# Building a Minibinder Interface on a Glycosyl Hydrolase Family 32 C-Terminal Domain

The target is a glycosyl hydrolase family 32 C-terminal domain-containing protein from Planctomycetia.

Target sequence: MAWMRGGKFPDMPFNQQLTFPCELSLRTVRGKMILYRYPIADISGLYAKEHKWKNISVSHGNNLLCGIEGDSFDIEVEFEPAESDALGFKIQGNDVQYTTKTKAVVSCRTHPMKTEPINGRVHMRLLIDRTSIEVFVNHGEITGANCILPKEESGPPKLYINGGDAFIHSLKVRELKSIWPTTGHTASRRR

Starting binder sequence: GRFVSITAERDGDGGNENYYVYDNDDVPLLMIQIFRNSDGRPVARLTPYDEDGDSLPSENIYLDDPDAARQFEAYKRELLAAR

Folding the sequences together gives this model.
Amino acid sequence: MAWMRGGKFPDMPFNQQLTFPCELSLRTVRGKMILYRYPIADISGLYAKEHKWKNISVSHGNNLLCGIEGDSFDIEVEFEPAESDALGFKIQGNDVQYTTKTKAVVSCRTHPMKTEPINGRVHMRLLIDRTSIEVFVNHGEITGANCILPKEESGPPKLYINGGDAFIHSLKVRELKSIWPTTGHTASRRR
Amino acid sequence: GRFVSITAERDGDGGNENYYVYDNDDVPLLMIQIFRNSDGRPVARLTPYDEDGDSLPSENIYLDDPDAARQFEAYKRELLAAR
């Protein structure tokens, strides 16, 4: 069953649909109280293996993730869109991409997330398990969203670029161990 | 003598091949990205790094030129033999 963050819930059920431990904070932005949600800083204990790239140009046809296998990942990228029309990831047959002209991150089943570059850079973080992709933009300073996907038979994760070149300041792909943030029921948010 | 480590990654579908070259301290020295560009041309892109870990300008080698491909394959073979 696919689940949507911020969907219609009877009470506070949306916290019970998350697969990764996240923290919640209330912040005042321009006089409005905004509920921020971002992965807890201490999820590194879930990493089985980490792949890193820094300061590298990428082009159409250039998949930096080649050779990486598995179904559960923490993918974090900071990049300049530069001349590209899109930079994205294909995960179990589903796309999560930044579209340069519209300045938005588009994921498989969610409304586009408006994403203004900060000093020409965009940050995306994808938390992926077998049934879901959770997407966080610009370090969580802009409201993140999540997308829960049914399991699909698909190839390994891929990075893709459309249009001209983009420049990646940092890309980290962390293969995850078994994720079980709480005992006895659906994954839930923690502090 | 400095120890140089080299990691090679390939996709199972072909067309992408990456080589990462590091020194003894896991400082990157060179990355090689092999892919087909938007024109369908096979490219090897070489990105050297300075001692601070910042990338220097990349160079593209177009592997549809037989002389360039031969030289690149010889270079790649030497690189892998140094592992």

Every structure and binding outcome described here was computed by a structure prediction model, and none was measured.

## The aromatic strand and Arg45

The first variant places threonine in place of Tyr20, tyrosine in place of Phe35 and asparagine in place of Arg45. In the starting design, the first incumbent, the binder's Tyr20 on strand 2 hydrogen-bonds to and packs against target Trp53. Phe35 on strand 3 lies against target Ser59, Gly61 and Asn62. Arg45 on strand 4 hydrogen-bonds to target Ser59 and the backbone of Ser57, and forms a salt bridge with target Asp165.

The variant is inferior by the score, and the incumbent stays. The model no longer settles on a placement for the binder, so there are no new contacts to read. Asparagine is shorter than arginine and uncharged, so it probably cannot stand in for Arg45, but the three substitutions cannot be separated.

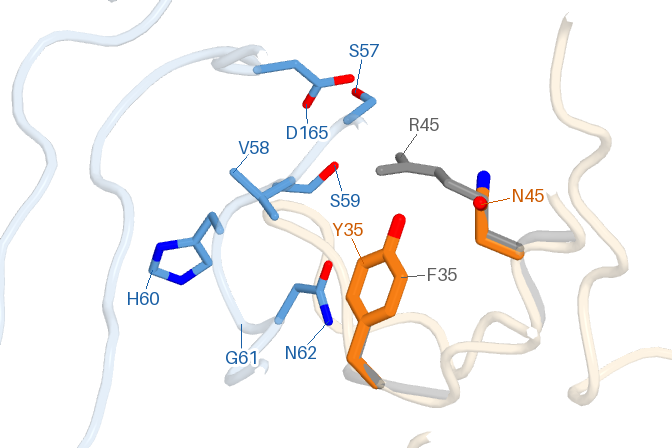
Tyrosine in place of Phe35 and asparagine in place of Arg45, laid onto the earlier design's pose, with old side chains gray, new ones orange and target residues, including Ser57, Ser59, Asn62 and Asp165, blue. Throughout, dashed lines are the polar contacts of just the one model drawn; the description keeps to bonds found in a majority of the models.

## Asp11 and the loop at 54 and 55

The next variant carries serine in place of Asp11, lysine in place of Pro28 and glutamate in place of Asp54. Binder Asp11, on strand 1, packs against target Cys66. Pro28 sits in a loop without lasting contact with the target, and Asp54, in another loop, hydrogen-bonds to target Asn55.

The combination is predicted to be strongly deleterious, and the incumbent is kept. No reliable pose emerges. Glutamate preserves the charge of Asp54 and Pro28 touches nothing, yet the drop is large; the contacts alone do not explain it.

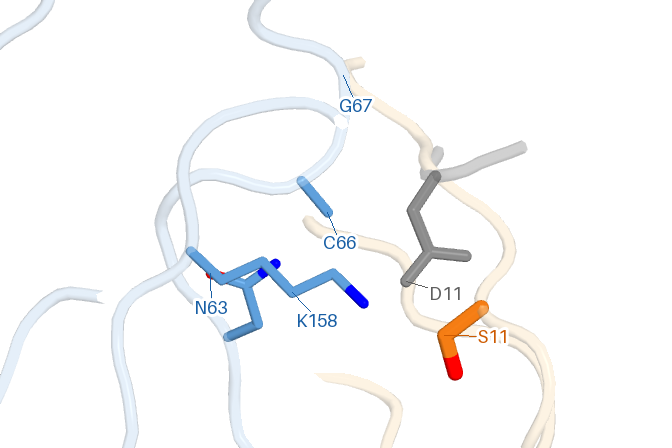
Serine in place of Asp11, laid onto the earlier design's pose, near target Asn63, Cys66, Gly67 and Lys158.

Another variant has asparagine in place of Asp26, lysine in place of Asp54 and proline in place of Ser55. Asp26 lies in a loop away from the target. Asp54 holds its hydrogen bond to target Asn55, while its neighbor Ser55 packs on that same residue and hydrogen-bonds to its backbone.

This variant is far inferior by the score, so the incumbent does not change. The binder's position is again uncertain. One likely problem is charge: lysine at binder position 54 brings a positive group close to the target's own Lys54. The other two substitutions may contribute.

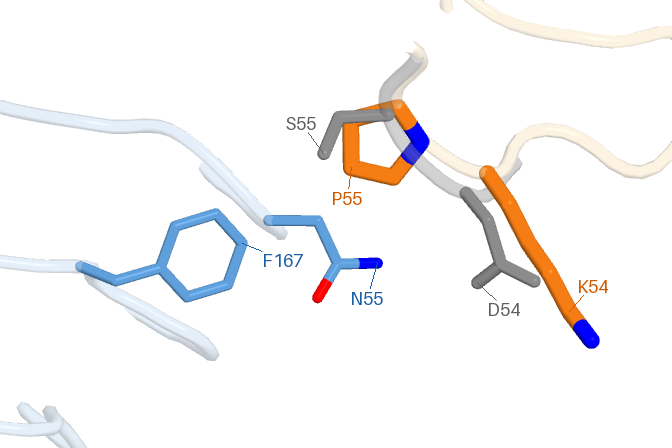
Proline in place of Ser55 and lysine in place of Asp54, laid onto the earlier design's pose, near target Asn55 and Phe167.

Next come valine in place of Met31, glutamine in place of Arg36 and tyrosine in place of Ser55. Met31, on strand 3, packs on target Trp53 and Ile56. Arg36, on the same strand, only grazes target His60 and Gly61. Ser55 keeps its contacts with target Asn55.

The variant is predicted to be severely damaging, and the incumbent remains in place. No dependable contacts can be listed. Tyrosine is much larger than serine and may not fit where Ser55 sits close to the target, although the shorter valine could also matter.

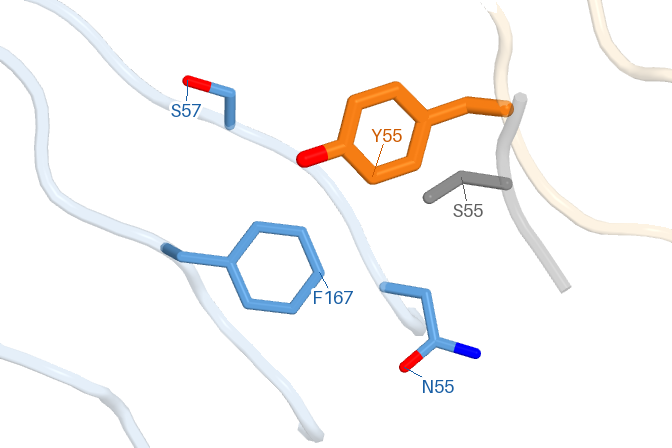
Tyrosine in place of Ser55, near target Asn55, Ser57 and Phe167.

## The central strands

This variant combines glutamine in place of Glu9, methionine in place of Asn16 and asparagine in place of Ser38. Binder Glu9, on strand 1, packs on target Cys66. Asn16, on strand 2, packs on target Asn63 and Cys66 and hydrogen-bonds to the backbone of Asn63. Ser38, in a loop, rests against target His60.

By the score the variant is far inferior, and the incumbent is retained. The model loses confidence in how the partners meet. Methionine's nonpolar side chain cannot replace Asn16's hydrogen bond, which may be part of the cost.

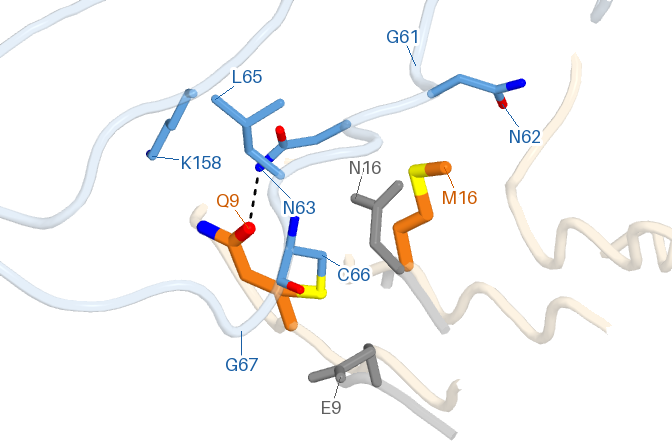
Methionine in place of Asn16 and glutamine in place of Glu9, near target Gly61, Asn62, Asn63, Cys66 and Lys158.

Strand 3 is changed three times in the following variant: glutamate in place of Gln33, tyrosine in place of Phe35 and isoleucine in place of Arg36. Gln33 packs on target Ile56, Asn62 and Leu64, and hydrogen-bonds to Asn62 and to the backbone of Ser57. Phe35 covers target Ser59, Gly61 and Asn62, and Arg36 makes marginal contact with His60 and Gly61.

These substitutions are expected to hurt binding badly, and the incumbent stands. The interface is not resolved with any certainty. Glutamate introduces a negative charge where neutral Gln33 made polar contacts, a plausible but unisolated cause.

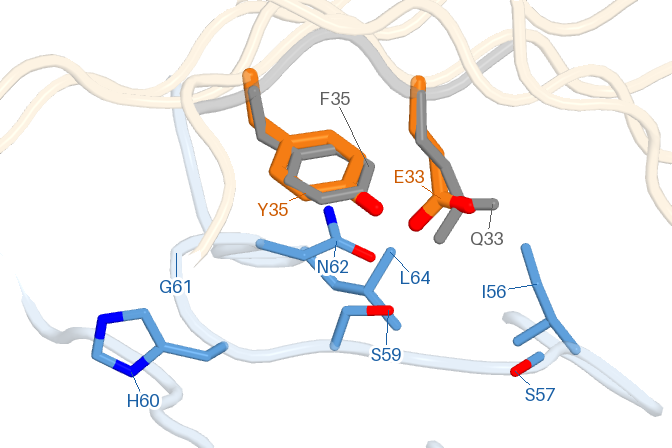
Glutamate in place of Gln33 and tyrosine in place of Phe35, laid onto the earlier design's pose, near target Ile56, Ser57, Ser59, Asn62 and Leu64.

The variant that follows has glutamine in place of Asn18, asparagine in place of Gln33 and lysine in place of Ser38. Asn18, on strand 2, packs on target Cys66. Gln33 has the broad set of contacts just described, and Ser38 touches target His60.

The variant is superior by the score and becomes the incumbent. Gln18 still packs on Cys66 and now hydrogen-bonds to the backbone of target Leu64. Asn33 keeps only its packing on Asn62, while Lys38 touches His60 and Gly164. Elsewhere, binder Asp54 gains a salt bridge with target Lys54, and Ser55 a hydrogen bond to that residue's backbone; Tyr20 loses its packing on Trp53, Arg45 its salt bridge with Asp165, and Tyr49 its hydrogen bond to the backbone of Lys54. Glutamine's extra length probably helps it reach Leu64, but the gain belongs to the set.

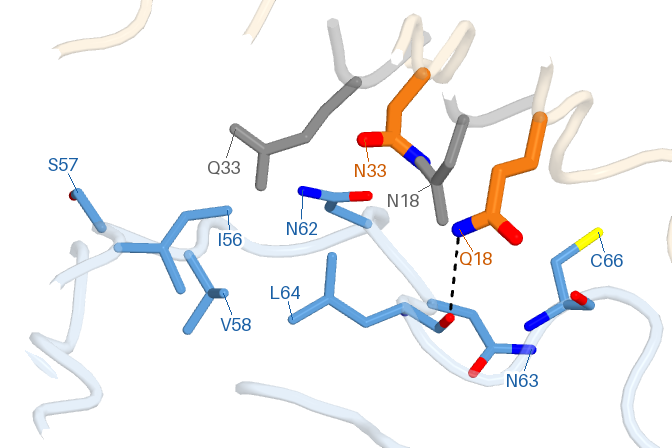
Asparagine in place of Gln33 and glutamine in place of Asn18, near target Ile56, Ser57, Asn62, Leu64 and Cys66.

Next, tyrosine takes the place of Gly15 and leucine the place of Asn16. Both residues are on strand 2. Gly15 has slight contact with target Gly61. In the incumbent, Asn16 hydrogen-bonds to the backbones of target Gly61 and Asn63 and packs on Asn63 and Cys66.

The pair is predicted to be highly deleterious, leaving the incumbent unchanged. No trustworthy pose remains. Leucine, like methionine, cannot make Asn16's hydrogen bonds, which probably hurts; the bulk added at Gly15 is a second possible cause.

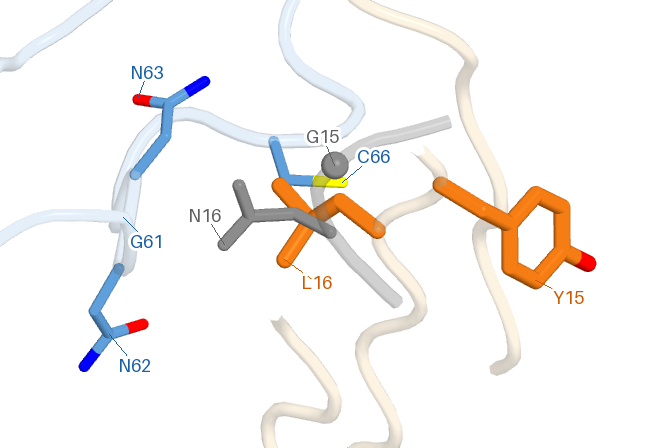
Leucine in place of Asn16 and tyrosine in place of Gly15, near target Gly61, Asn62, Asn63 and Cys66.

## The edge at target Lys54

Here valine replaces Ile34 and proline replaces Ser55. Ile34, on strand 3, has no lasting contact with the target. Ser55 hydrogen-bonds to the backbone of target Lys54.

The variant is predicted to be beneficial and is carried forward as the incumbent. Pro55 packs on target Lys54 and Asn55 in place of the serine's hydrogen bond, and Arg45 loses its bond to the backbone of Ser57. Val34 still touches nothing. Proline's compact nonpolar ring may suit close packing here, though a contribution from Val34 cannot be excluded.

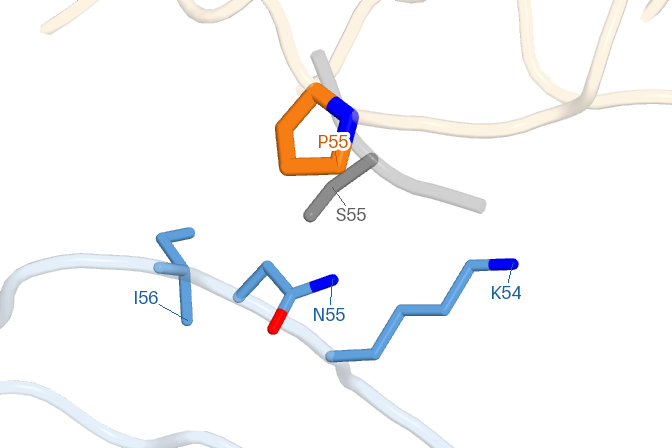
Proline in place of Ser55, near target Lys54, Asn55 and Ile56.

Then come glutamine in place of Glu9, phenylalanine in place of Tyr20 and lysine in place of Pro55. Glu9 packs on target Cys66 and Gly67, Tyr20 hydrogen-bonds to target Trp53, and Pro55 lies on Lys54 and Asn55.

The variant is far inferior by the score, and the incumbent holds. The complex is not placed with confidence. Lysine at binder position 55 probably meets repulsion from target Lys54, but the other changes remain possible contributors.

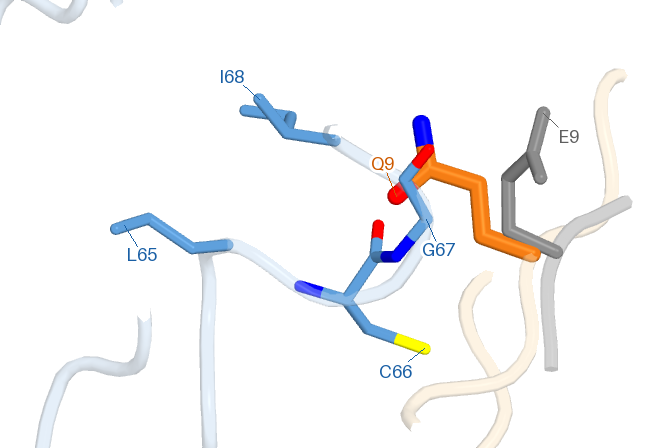
Glutamine in place of Glu9, laid onto the earlier design's pose, near target Leu65, Cys66, Gly67 and Ile68.

## The turn between strands 1 and 2

This variant has valine in place of Ile6, proline in place of Gly12 and tryptophan in place of Gly14. Ile6 is on strand 1, and the two glycines are in the turn that follows. None has lasting contact with the target.

The set is predicted to be advantageous and becomes the incumbent. Trp14 now packs on target Asn63, Lys90, Lys158 and Tyr160, while Val6 and Pro12 still touch nothing. Asn16 gives up its hydrogen bond to the backbone of Asn63. Tryptophan's large aromatic surface, where glycine offered no side chain, is the likeliest source of the gain, though it was not tested alone.

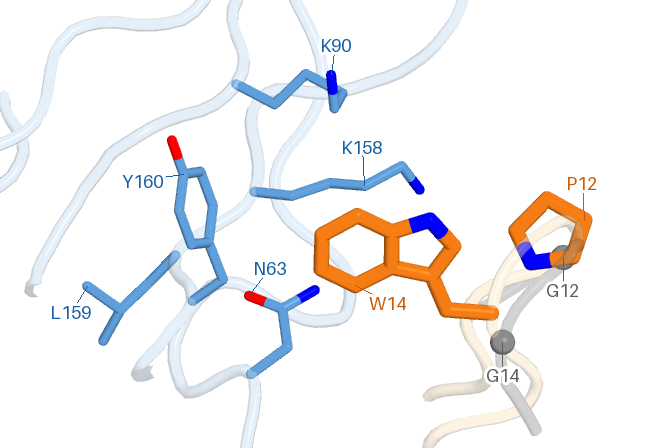
Tryptophan in place of Gly14 and proline in place of Gly12, near target Asn63, Lys90, Lys158 and Tyr160.

## Strand 1 and the loops at 38 and 54

The next substitutions are isoleucine in place of Glu9, arginine in place of Lys38 and glycine in place of Asp54. Glu9 packs on target Cys66 and Gly67, Lys38 rests on His60, and Asp54 forms a salt bridge with target Lys54.

Together they are expected to hurt binding greatly, and the incumbent is not replaced. The model offers no firm arrangement. Glycine has no side chain with which to pair with Lys54, a probable loss, but the effect of Ile9 is not separable.

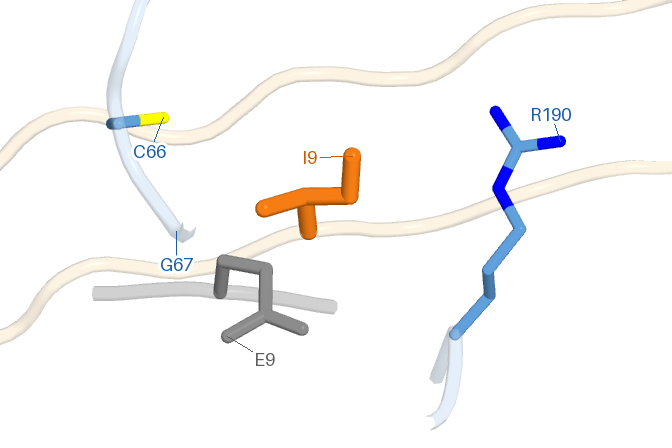
Isoleucine in place of Glu9, near target Cys66, Gly67 and Arg190.

Another variant uses glutamine in place of Glu9, serine in place of Phe35 and asparagine in place of Lys38. The contacts at stake are those of Glu9 with target Cys66 and Gly67, Phe35 with Ser59, Gly61 and Asn62, and Lys38 with His60.

The variant is predicted to be severely damaging, and the incumbent persists. Its pose is too uncertain to interpret. Serine is small and polar, so it probably cannot replace the packing surface of Phe35.

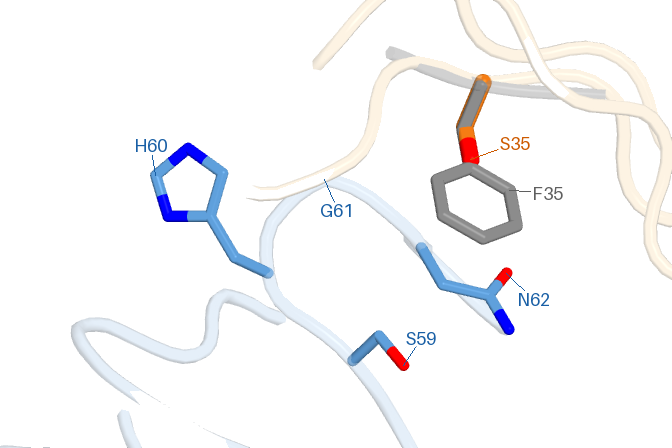
Serine in place of Phe35, laid onto the earlier design's pose, near target Ser59, His60, Gly61 and Asn62.

The variant after it carries valine in place of Arg10, phenylalanine in place of Met31 and leucine in place of Lys38. Arg10, on strand 1, barely reaches target Cys66. Met31 packs on target Trp53 and Leu64, and Lys38 on His60.

By the score this is far inferior, and the incumbent is unchanged. No clear binding mode is recovered. All three new side chains are nonpolar, but the contacts do not show which one matters.

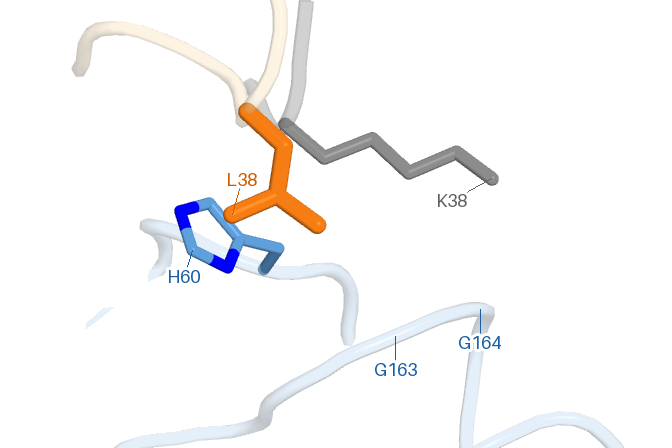
Leucine in place of Lys38, laid onto the earlier design's pose, near target His60, Gly163 and Gly164.

Glutamine in place of Glu9 now appears with asparagine in place of Tyr20 and arginine in place of Leu46. Glu9 packs on target Cys66 and Gly67, Tyr20 hydrogen-bonds to Trp53, and Leu46, on strand 4, has no lasting contact with the target.

The variant is superior by the score and becomes the incumbent. Gln9 keeps both of its predecessor's contacts, while Asn20 and Arg46 touch nothing steadily. Nearby, Asp11 gains packing on target Lys158 and Pro12 on Pro156; Asn16 recovers its hydrogen bond to the backbone of Asn63 but loses the one to Gly61. Glutamine is close to glutamate in size, which may explain why the packing survives. The contacts do not assign the gain to any one substitution.

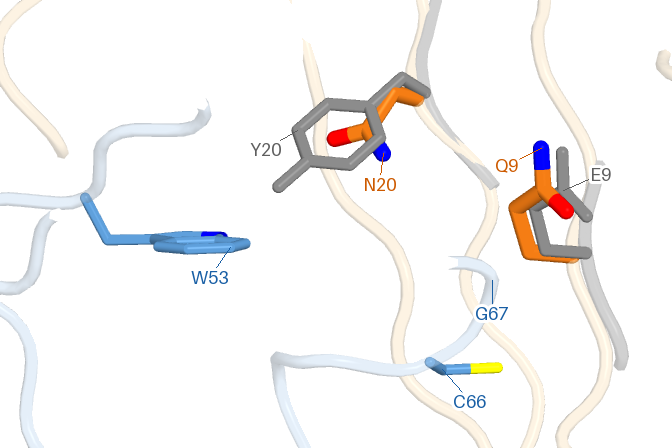
Glutamine in place of Glu9 and asparagine in place of Tyr20, near target Trp53, Cys66 and Gly67.

## Strand 2 and target Lys158

This variant places glutamine in place of Asp13, aspartate in place of Asn16 and lysine in place of Gln18. Asp13, in the turn, packs on target Lys158 and forms a salt bridge with it. Asn16 hydrogen-bonds to target Asn63 and its backbone, and packs on Asn63 and Cys66. Gln18 hydrogen-bonds to the backbone of Leu64 and packs on Cys66.

The combination is predicted to be strongly deleterious, and the incumbent remains. The partners have no well-defined pose. Neutral glutamine cannot form Asp13's salt bridge, a likely loss, although the charges changed at positions 16 and 18 may matter too.

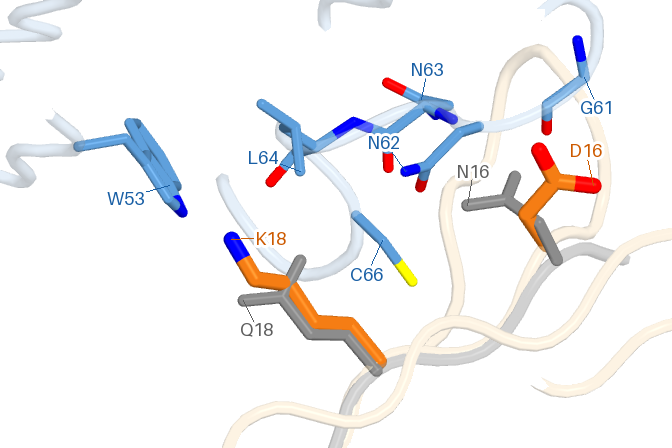
Lysine in place of Gln18 and aspartate in place of Asn16, laid onto the earlier design's pose, near target Gly61, Asn62, Asn63, Leu64 and Cys66.

## The best design

The overall best is the variant that brought in Gln9, Asn20 and Arg46, built on the earlier accepted substitutions. It is far superior to the starting design by the score, and its interface is predicted with confidence.

Final binder sequence: GRFVSVTAQRDPDWGNEQYNVYDNDDVPLLMINVFRNKDGRPVARRTPYDEDGDPLPSENIYLDDPDAARQFEAYKRELLAAR

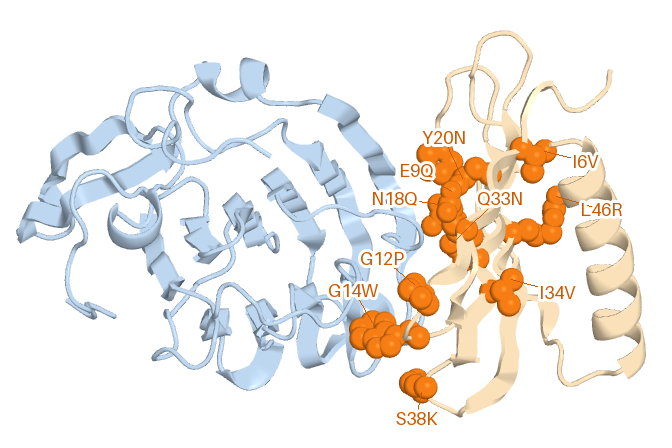
The whole final complex, with the target pale blue, the binder pale orange and the side chains that differ from the start shown as orange spheres.

## What this target wants from a binder

The predictions favor negative charge facing the target's lysines. In the final model, binder Asp11 and Asp13 pair with target Lys158, and Asp54 pairs with target Lys54. Every variant that changed one of these aspartates scored lower, though always alongside other changes. Trp14 adds a broad aromatic surface against Lys90, Lys158 and Tyr160.

Along strand 2, the predictions favor neutral polar side chains that can hydrogen-bond: Asn16 at target Asn63 and Gln18 at Leu64. Methionine, leucine and aspartate at position 16 all appeared in losing combinations, as did lysine at 18. On strand 3, Phe35 and Met31 supply nonpolar packing. Tyrosine and serine failed to improve on Phe35, and valine and phenylalanine on Met31, again in mixed sets. Position 33 accepts asparagine, whereas glutamate appeared only in a loss.

Position 55 favors something compact. Proline was accepted once, although it also appeared in a losing set with lysine at 54; tyrosine and lysine at 55 appeared only in losses. Lysine is the one replacement accepted at position 38, while asparagine, arginine and leucine accompanied losses. Arg45 still hydrogen-bonds to Ser57 and Ser59, and its one replacement, asparagine, came in a losing set.

Some positions look more forgiving. Glutamine at position 9 was accepted in one setting after appearing in losing ones, and Tyr20 could give up its bond to Trp53 when asparagine replaced it, though threonine and phenylalanine there accompanied losses. The main things to avoid are added positive charge near target Lys54, nonpolar side chains at position 16, and loss of the aromatic surface at position 35.